# Shaping a nanobody against a Flavobacterium DUF7660 protein

A lone cysteine sits in a helix of our target, a DUF7660 family protein from Flavobacterium. The surface around it mixes tyrosines, acidic side chains and small hydrophobic groups. Every structure and binding effect described here comes from computation, not measurement.

The target, possibly one domain of the full protein: MENELYNKQITSREDFVEFLKLLHKYYTSKPEDWENKTLESFLKALSDYAEDIPECYKNTKQYRSPDTADWQVFGDMLRGAIVYE

The starting nanobody: QVKLEESGGGSVQAGGSLRLSCAASGHISYNYTTGWFRQVPGKEREGVARINRGTGIIWYADSVRDRFTISQDNAKNTVYLQMNSLKLEDTAIYYCTLTRGFSRRKLEENGVWGQGTQVTVSS

This is the structural model for those sequences.
Amino acid sequence: MENELYNKQITSREDFVEFLKLLHKYYTSKPEDWENKTLESFLKALSDYAEDIPECYKNTKQYRSPDTADWQVFGDMLRGAIVYE
Amino acid sequence: QVKLEESGGGSVQAGGSLRLSCAASGHISYNYTTGWFRQVPGKEREGVARINRGTGIIWYADSVRDRFTISQDNAKNTVYLQMNSLKLEDTAIYYCTLTRGFSRRKLEENGVWGQGTQVTVSS
Repeated sequence: MENELYNKQITSREDFVEFLKLLHKYYTSKPEDWENKTLESFLKALSDYAEDIPECYKNTKQYRSPDTADWQVFGDMLRGAIVYE
Repeated sequence: QVKLEESGGGSVQAGGSLRLSCAASGHISYNYTTGWFRQVPGKEREGVARINRGTGIIWYADSVRDRFTISQDNAKNTVYLQMNSLKLEDTAIYYCTLTRGFSRRKLEENGVWGQGTQVTVSS
């Protein structure tokens, strides 16, 4: 389940819908794995991570442009918001 | 209960390299961050490098950013710190840590800590 969430390639709207379902299922089955358990904290983390994601891609040597609207970039932002503070 | 086993410390001449390893025993959720702190006797601990298991987000202290590389092998539950171009100032006790979450603003110190391994850099 979390392996699927973290390893999923997100290249289409359909992939992104599947990803969102995995994200929801992850929260309902293992809420203890989420540092951001409230809507407020998750939205804050999402905005902070979205602002910082260019540096995060640089640090992990990913050559993906964070400034191009891309299903994978949106998925990456949502995944990061689980743990980002 | 997760336990951390550190290895790779020792003595090296300035300009040399060392590779530290931190192996975790037990299950590690994707939300965990493995990292390294160091402490020079008489000074406060300082963060060195951290990597989040699930996202691969990495943080480096400014003093090591271009010389140290953190990496992970999730299949082995092991995190590595490659330390190149070592300086006298890098002499310290290095601690592996395992904490929940990842913060760009505050280095989390609550979690599992290794016993520490000495790194000594001589001229």

Numbering runs sequentially along each chain rather than following an antibody scheme. All mutations are in the binder, and the starting design is the first lead.

## 1. N31T

Asn31 lies in CDR1, with no contacts we can trust because the starting design cannot be placed reliably. Given N31T, the candidate is expected to surpass the start in binding. Thr31 rests against target Tyr26, Asp33 and Val83 and hydrogen-bonds to the Asp33 backbone. Threonine's methyl and hydroxyl groups plausibly suit this partly greasy, partly polar spot. N31T is carried forward.

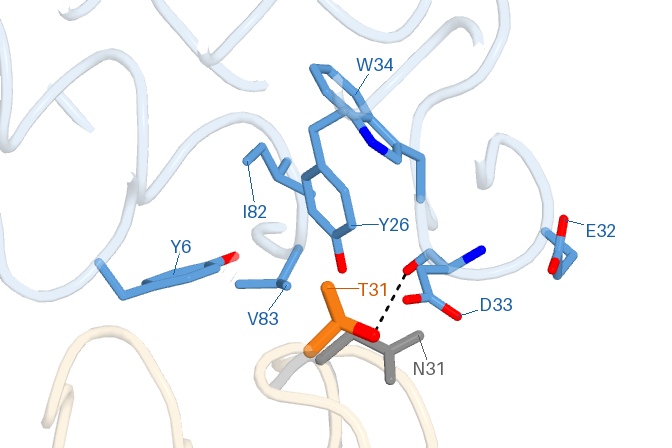
N31T near target Tyr26, Asp33 and Val83, with the old side chain gray, the new one orange and target residues blue. Only one of the repeated predictions is pictured each time, with dashes for its possible hydrogen bonds; the text goes by what most predictions agree on, which may be fewer bonds.

## 2. N52Y

Asn52, in CDR2, only grazes target Val83. With N52Y, the binder is predicted to hold the target far less firmly. No dependable pose remains, so there are no new contacts to read; perhaps the ring finds no room.

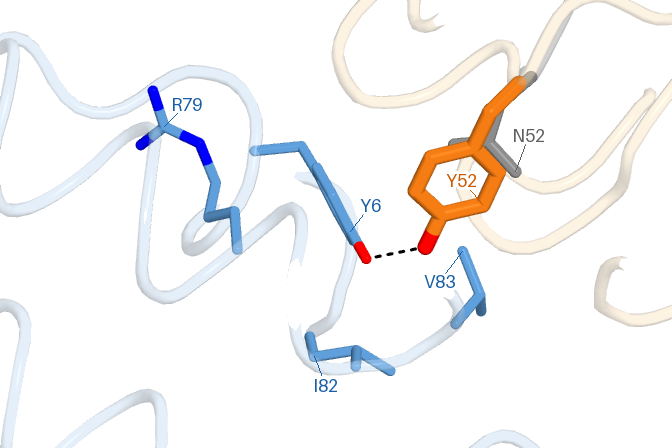
N52Y near target Tyr6, Arg79, Ile82 and Val83.

## 3. R100Q

Arg100, in CDR3, hydrogen-bonds to the backbone of target Glu32. For R100Q, the predicted call is reduced binding. Gln100 merely brushes target Asp33. Binder Phe102 gains contact with Val83, but Ser29 and Thr31 lose their hydrogen bonds to Asp33, Thr31 leaves Val83, and Lys106 approaches the like-charged target Lys37. Glutamine seems to surrender arginine's contribution without replacing it.

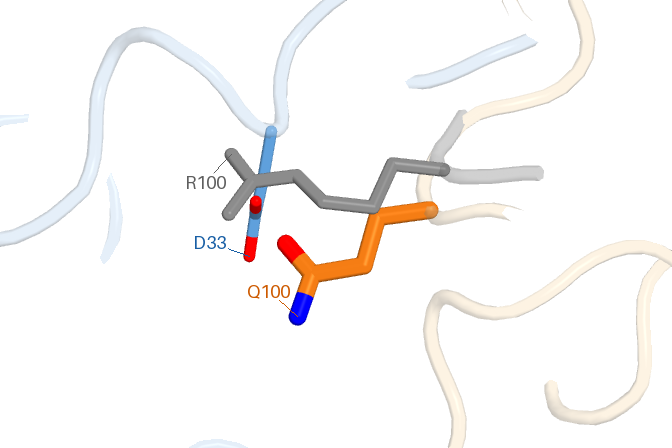
R100Q near target Asp33, with the old binder laid onto the new pose.

## 4. I57N

Ile57, in CDR2, lies against target Tyr49 and Cys56, the lone cysteine. The I57N candidate should, by prediction, bind less tightly than the current lead. Asn57 touches both residues and even adds a hydrogen bond to Tyr49. That bond probably cannot repay the cost of putting an amide on a hydrophobic patch.

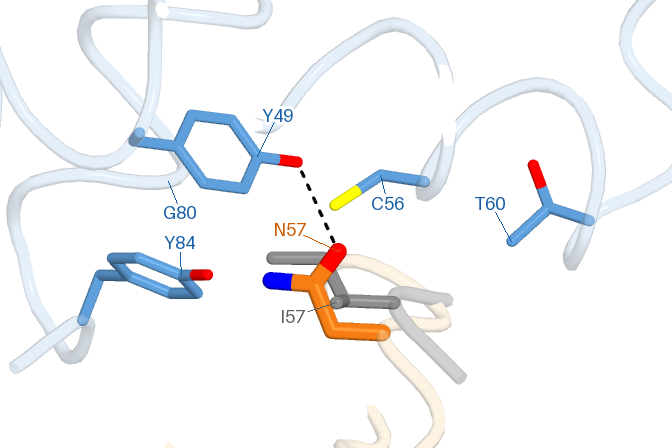
I57N beside target Tyr49 and Cys56.

## 5. R104N

Arg104, in CDR3, leans on target Tyr84. Given R104N, binding is expected to roughly equal that of the current lead. Asn104 makes no lasting contact. Binder Lys106 gains a salt bridge with Glu35, while Ile57 leaves Cys56 and Phe102 loses backbone hydrogen bonds with Val83 and Glu85. These changes may offset one another, and Arg104 stays.

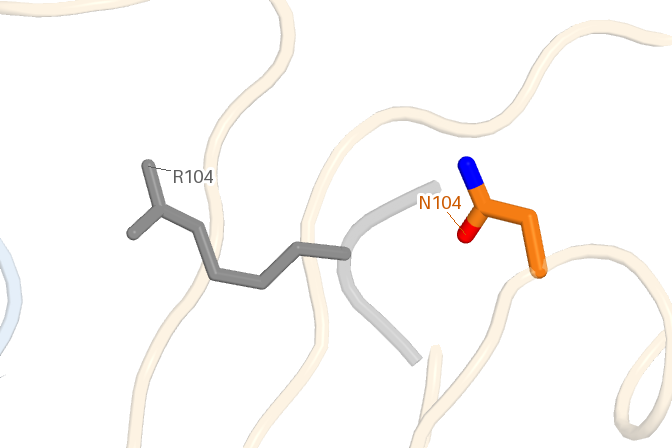
R104N, with the old binder laid onto the new pose and no target residue close enough to draw.

## 6. G56N

Binder Gly56, in CDR2, makes glancing contact with target Thr60. With G56N, the modelled binder holds the target more firmly. Asn56 is just as peripheral, though framework Tyr60 now meets target Asn59 and Thr31 slips off Tyr26. Direct contacts do not explain the gain; replacing a flexible glycine may steady the loop. The current lead becomes N31T+G56N.

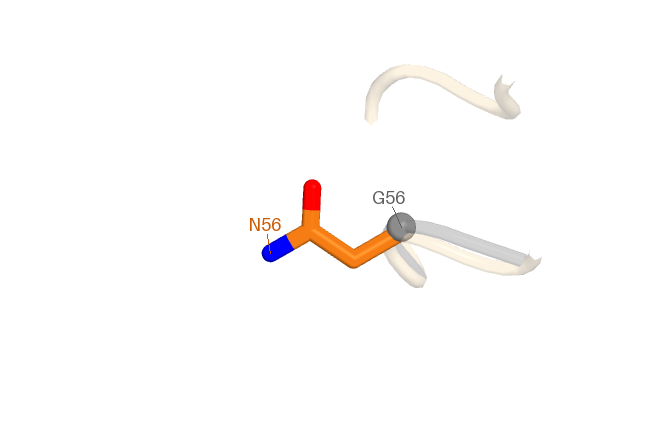
G56N, with no target residue close enough to draw.

## 7. Y30F

Tyr30, in CDR1, covers target Glu2, Asn3 and Tyr6 and hydrogen-bonds to Asn3. The prediction for Y30F is essentially no change in binding. Phe30 covers the same residues without the hydrogen bond, suggesting that the hydroxyl adds little. The current lead keeps tyrosine.

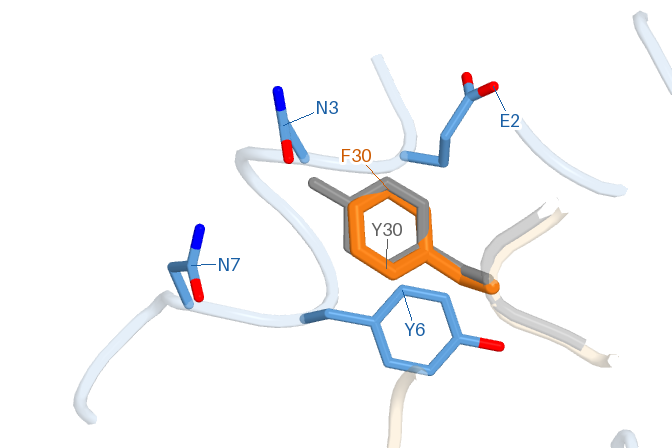
Y30F beside target Glu2, Asn3 and Tyr6.

## 8. T55S

Thr55, in CDR2, sits against target Tyr6 and Arg79. The T55S candidate is expected to bind about as well as the current lead. Ser55 only skims Tyr6, Gly80 and Val83, while binder Arg104 gains a salt bridge with Asp48. Either the lost methyl matters little or the new bridge compensates. Thr55 is retained.

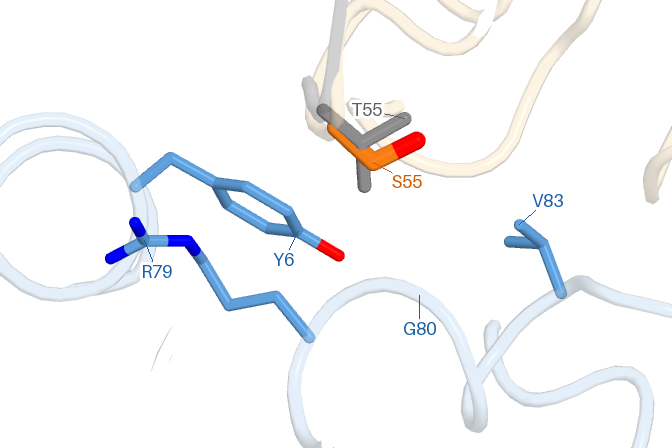
T55S near target Tyr6, Arg79, Gly80 and Val83.

## 9. I57P

Ile57 still contacts target Tyr49 and Cys56. Given I57P, predicted binding falls short of the current lead. Pro57 keeps Cys56 but trades Tyr49 for Tyr84. Binder Thr55, Asn56 and Arg104 gain contacts, yet Ile58 loses its backbone hydrogen bond to Asn59 and its contact with Thr60, and Tyr60 leaves Asn59. Proline is nonpolar, but its rigid ring likely distorts this stretch of backbone.

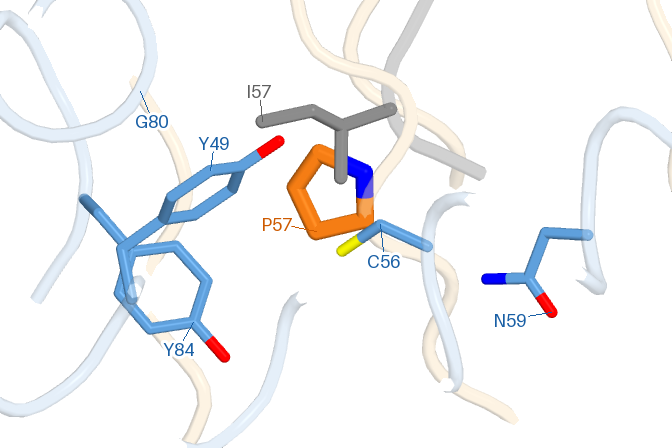
I57P among target Tyr49, Cys56, Asn59 and Tyr84.

## 10. G54D

Gly54, in CDR2, lightly touches target Tyr6. With G54D, the computed hold on the target is much weaker. The binder can no longer be placed reliably, so contacts offer no explanation. The loop may need glycine's backbone freedom, or lack space for a charged side chain.

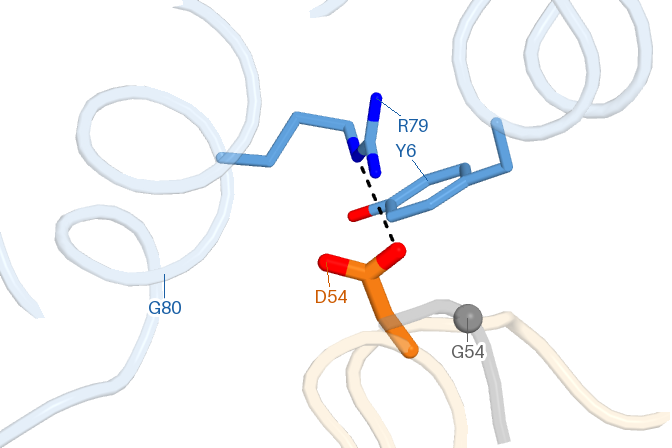
G54D near target Tyr6, Arg79 and Gly80.

## 11. R100L

In the current lead, Arg100 hydrogen-bonds to the backbone of target Glu32 and lies along Glu35. For R100L, the predicted call is enhanced binding. Leu100 settles against target Asp33, and binder Thr31 regains Tyr26. Since glutamine fared worse here, simply removing the charge is unlikely to be the reason; a snug nonpolar fit seems more plausible, even beside an acidic loop. The current lead becomes N31T+G56N+R100L.

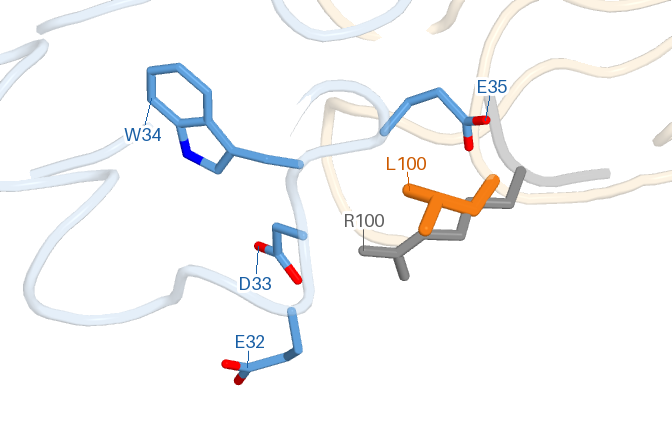
R100L beside target Glu32, Asp33, Trp34 and Glu35.

## 12. Y30F

Y30F returns in this new background, where Tyr30 still spans target Glu2, Asn3 and Tyr6 and hydrogen-bonds to Asn3. The candidate should, in the model, bind about as well as the current lead. Phe30 preserves the packing, while Leu100 reaches target Glu35 and Lys106 forms a salt bridge with Glu85. Again the hydroxyl looks dispensable, though Tyr30 stays.

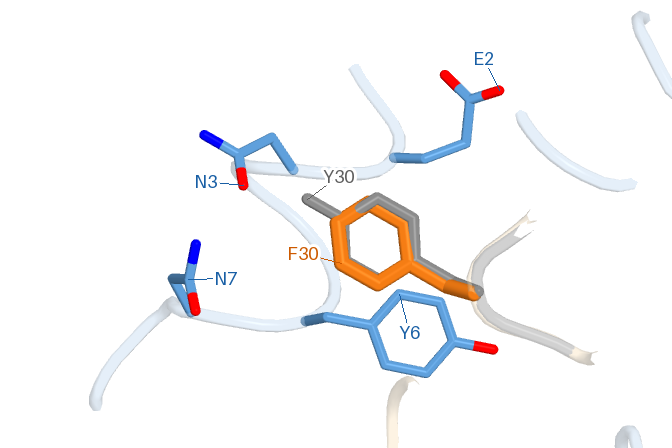
Y30F in the new background, near target Glu2, Asn3 and Tyr6.

## 13. Y30S

Serine now replaces the same Tyr30 over target Glu2, Asn3 and Tyr6. Given Y30S, the candidate is expected to fall short of the current lead in binding. Ser30 touches Glu2 and Tyr6 and makes a backbone hydrogen bond to Glu2, but loses Asn3. Read alongside phenylalanine, this suggests that the broad aromatic ring is what counts.

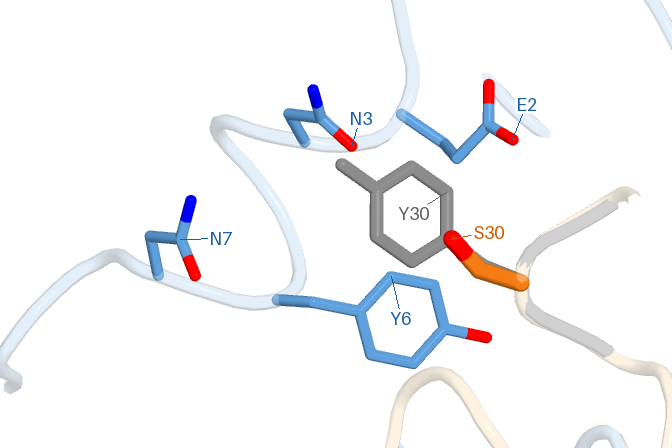
Y30S beside target Glu2, Asn3 and Tyr6.

## 14. I58L

Ile58, in CDR2, rests on target Asn59 and Thr60, and its backbone hydrogen-bonds to Asn59. With I58L, the binder is predicted to grip less firmly. Leu58 touches both residues but lacks the hydrogen bond. Isoleucine branches close to the backbone, which favors an extended chain and may position that bond.

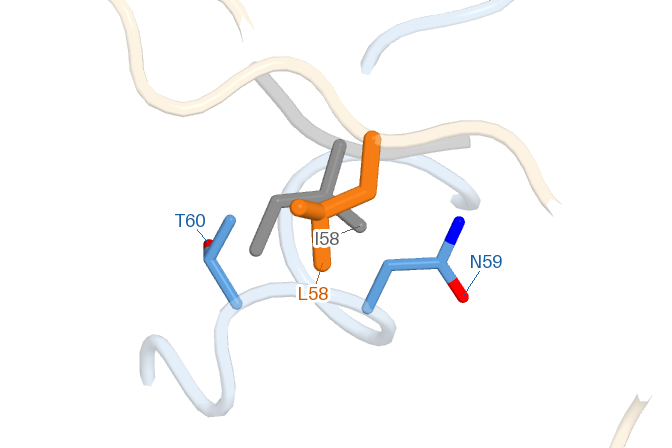
I58L beside target Asn59 and Thr60.

## 15. T55F

Thr55 now rests against target Arg79. The prediction for T55F is sharply reduced binding. Phe55 reaches Ile82 and Val83 as well as Arg79, so the contacts alone do not explain the drop. Because serine was tolerated, crowding by the large ring is a reasonable inference.

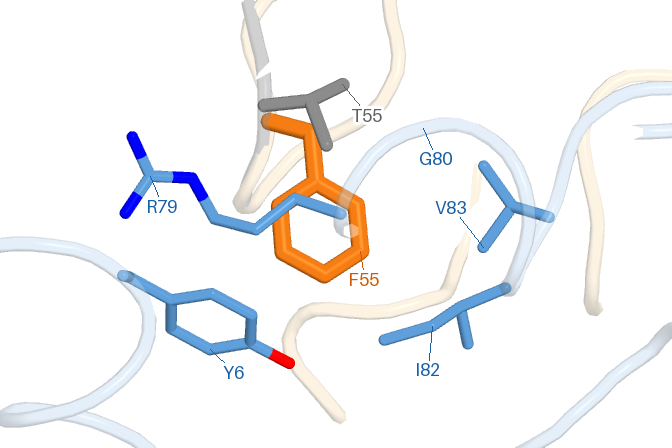
T55F among target Arg79, Ile82 and Val83.

## 16. S103L

Ser103, in CDR3, touches and hydrogen-bonds to target Glu85. The S103L candidate is expected to bind less tightly than the current lead. Leu103 keeps the contact but not the bond. Farther off, binder Ile58 leaves Thr60 and Arg65 loses its salt bridge with Glu55. The acidic Glu85 probably prefers a small hydrogen-bond donor beside it.

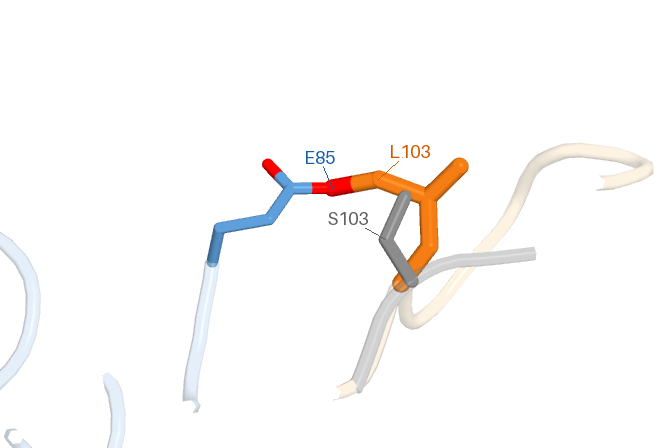
S103L beside target Glu85.

## What this target wants

The best design is N31T+G56N+R100L, with a confidently modelled interface and far better predicted binding than the start.

Its sequence: QVKLEESGGGSVQAGGSLRLSCAASGHISYTYTTGWFRQVPGKEREGVARINRGTNIIWYADSVRDRFTISQDNAKNTVYLQMNSLKLEDTAIYYCTLTLGFSRRKLEENGVWGQGTQVTVSS

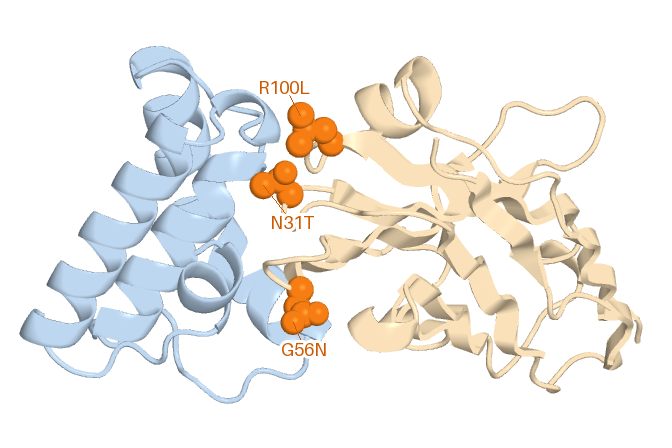
The final complex, with the target pale blue, the binder pale orange and side chains that differ from the start as orange spheres.

In CDR1, the predictions favor an aromatic ring at position 30, over target Glu2, Asn3 and Tyr6, and threonine at 31, against Tyr26, Asp33 and Val83.

In CDR2, they favor a small side chain at 55 beside target Arg79, asparagine over glycine at 56, isoleucine at 57 against Tyr49 and Cys56, and isoleucine at 58 along Asn59 and Thr60. Framework Tyr60 and Arg65 also engage Asn59, and Arg65 pairs with Glu55, though neither was mutated.

In CDR3, they favor leucine at 100 against target Asp33 and serine at 103 for Glu85. Binder Phe102, also never mutated, lies on Val83 and Tyr84 and pairs its backbone with that of Val83, while Lys106 forms a salt bridge with Glu35.

The predictions argue most strongly against bulky rings at binder positions 52 and 55 and aspartate at 54. They also disfavor serine at 30, asparagine or proline at 57, leucine at 58 or 103, and glutamine at 100. Throughout, a side chain that fits its spot appears to matter more than an extra contact.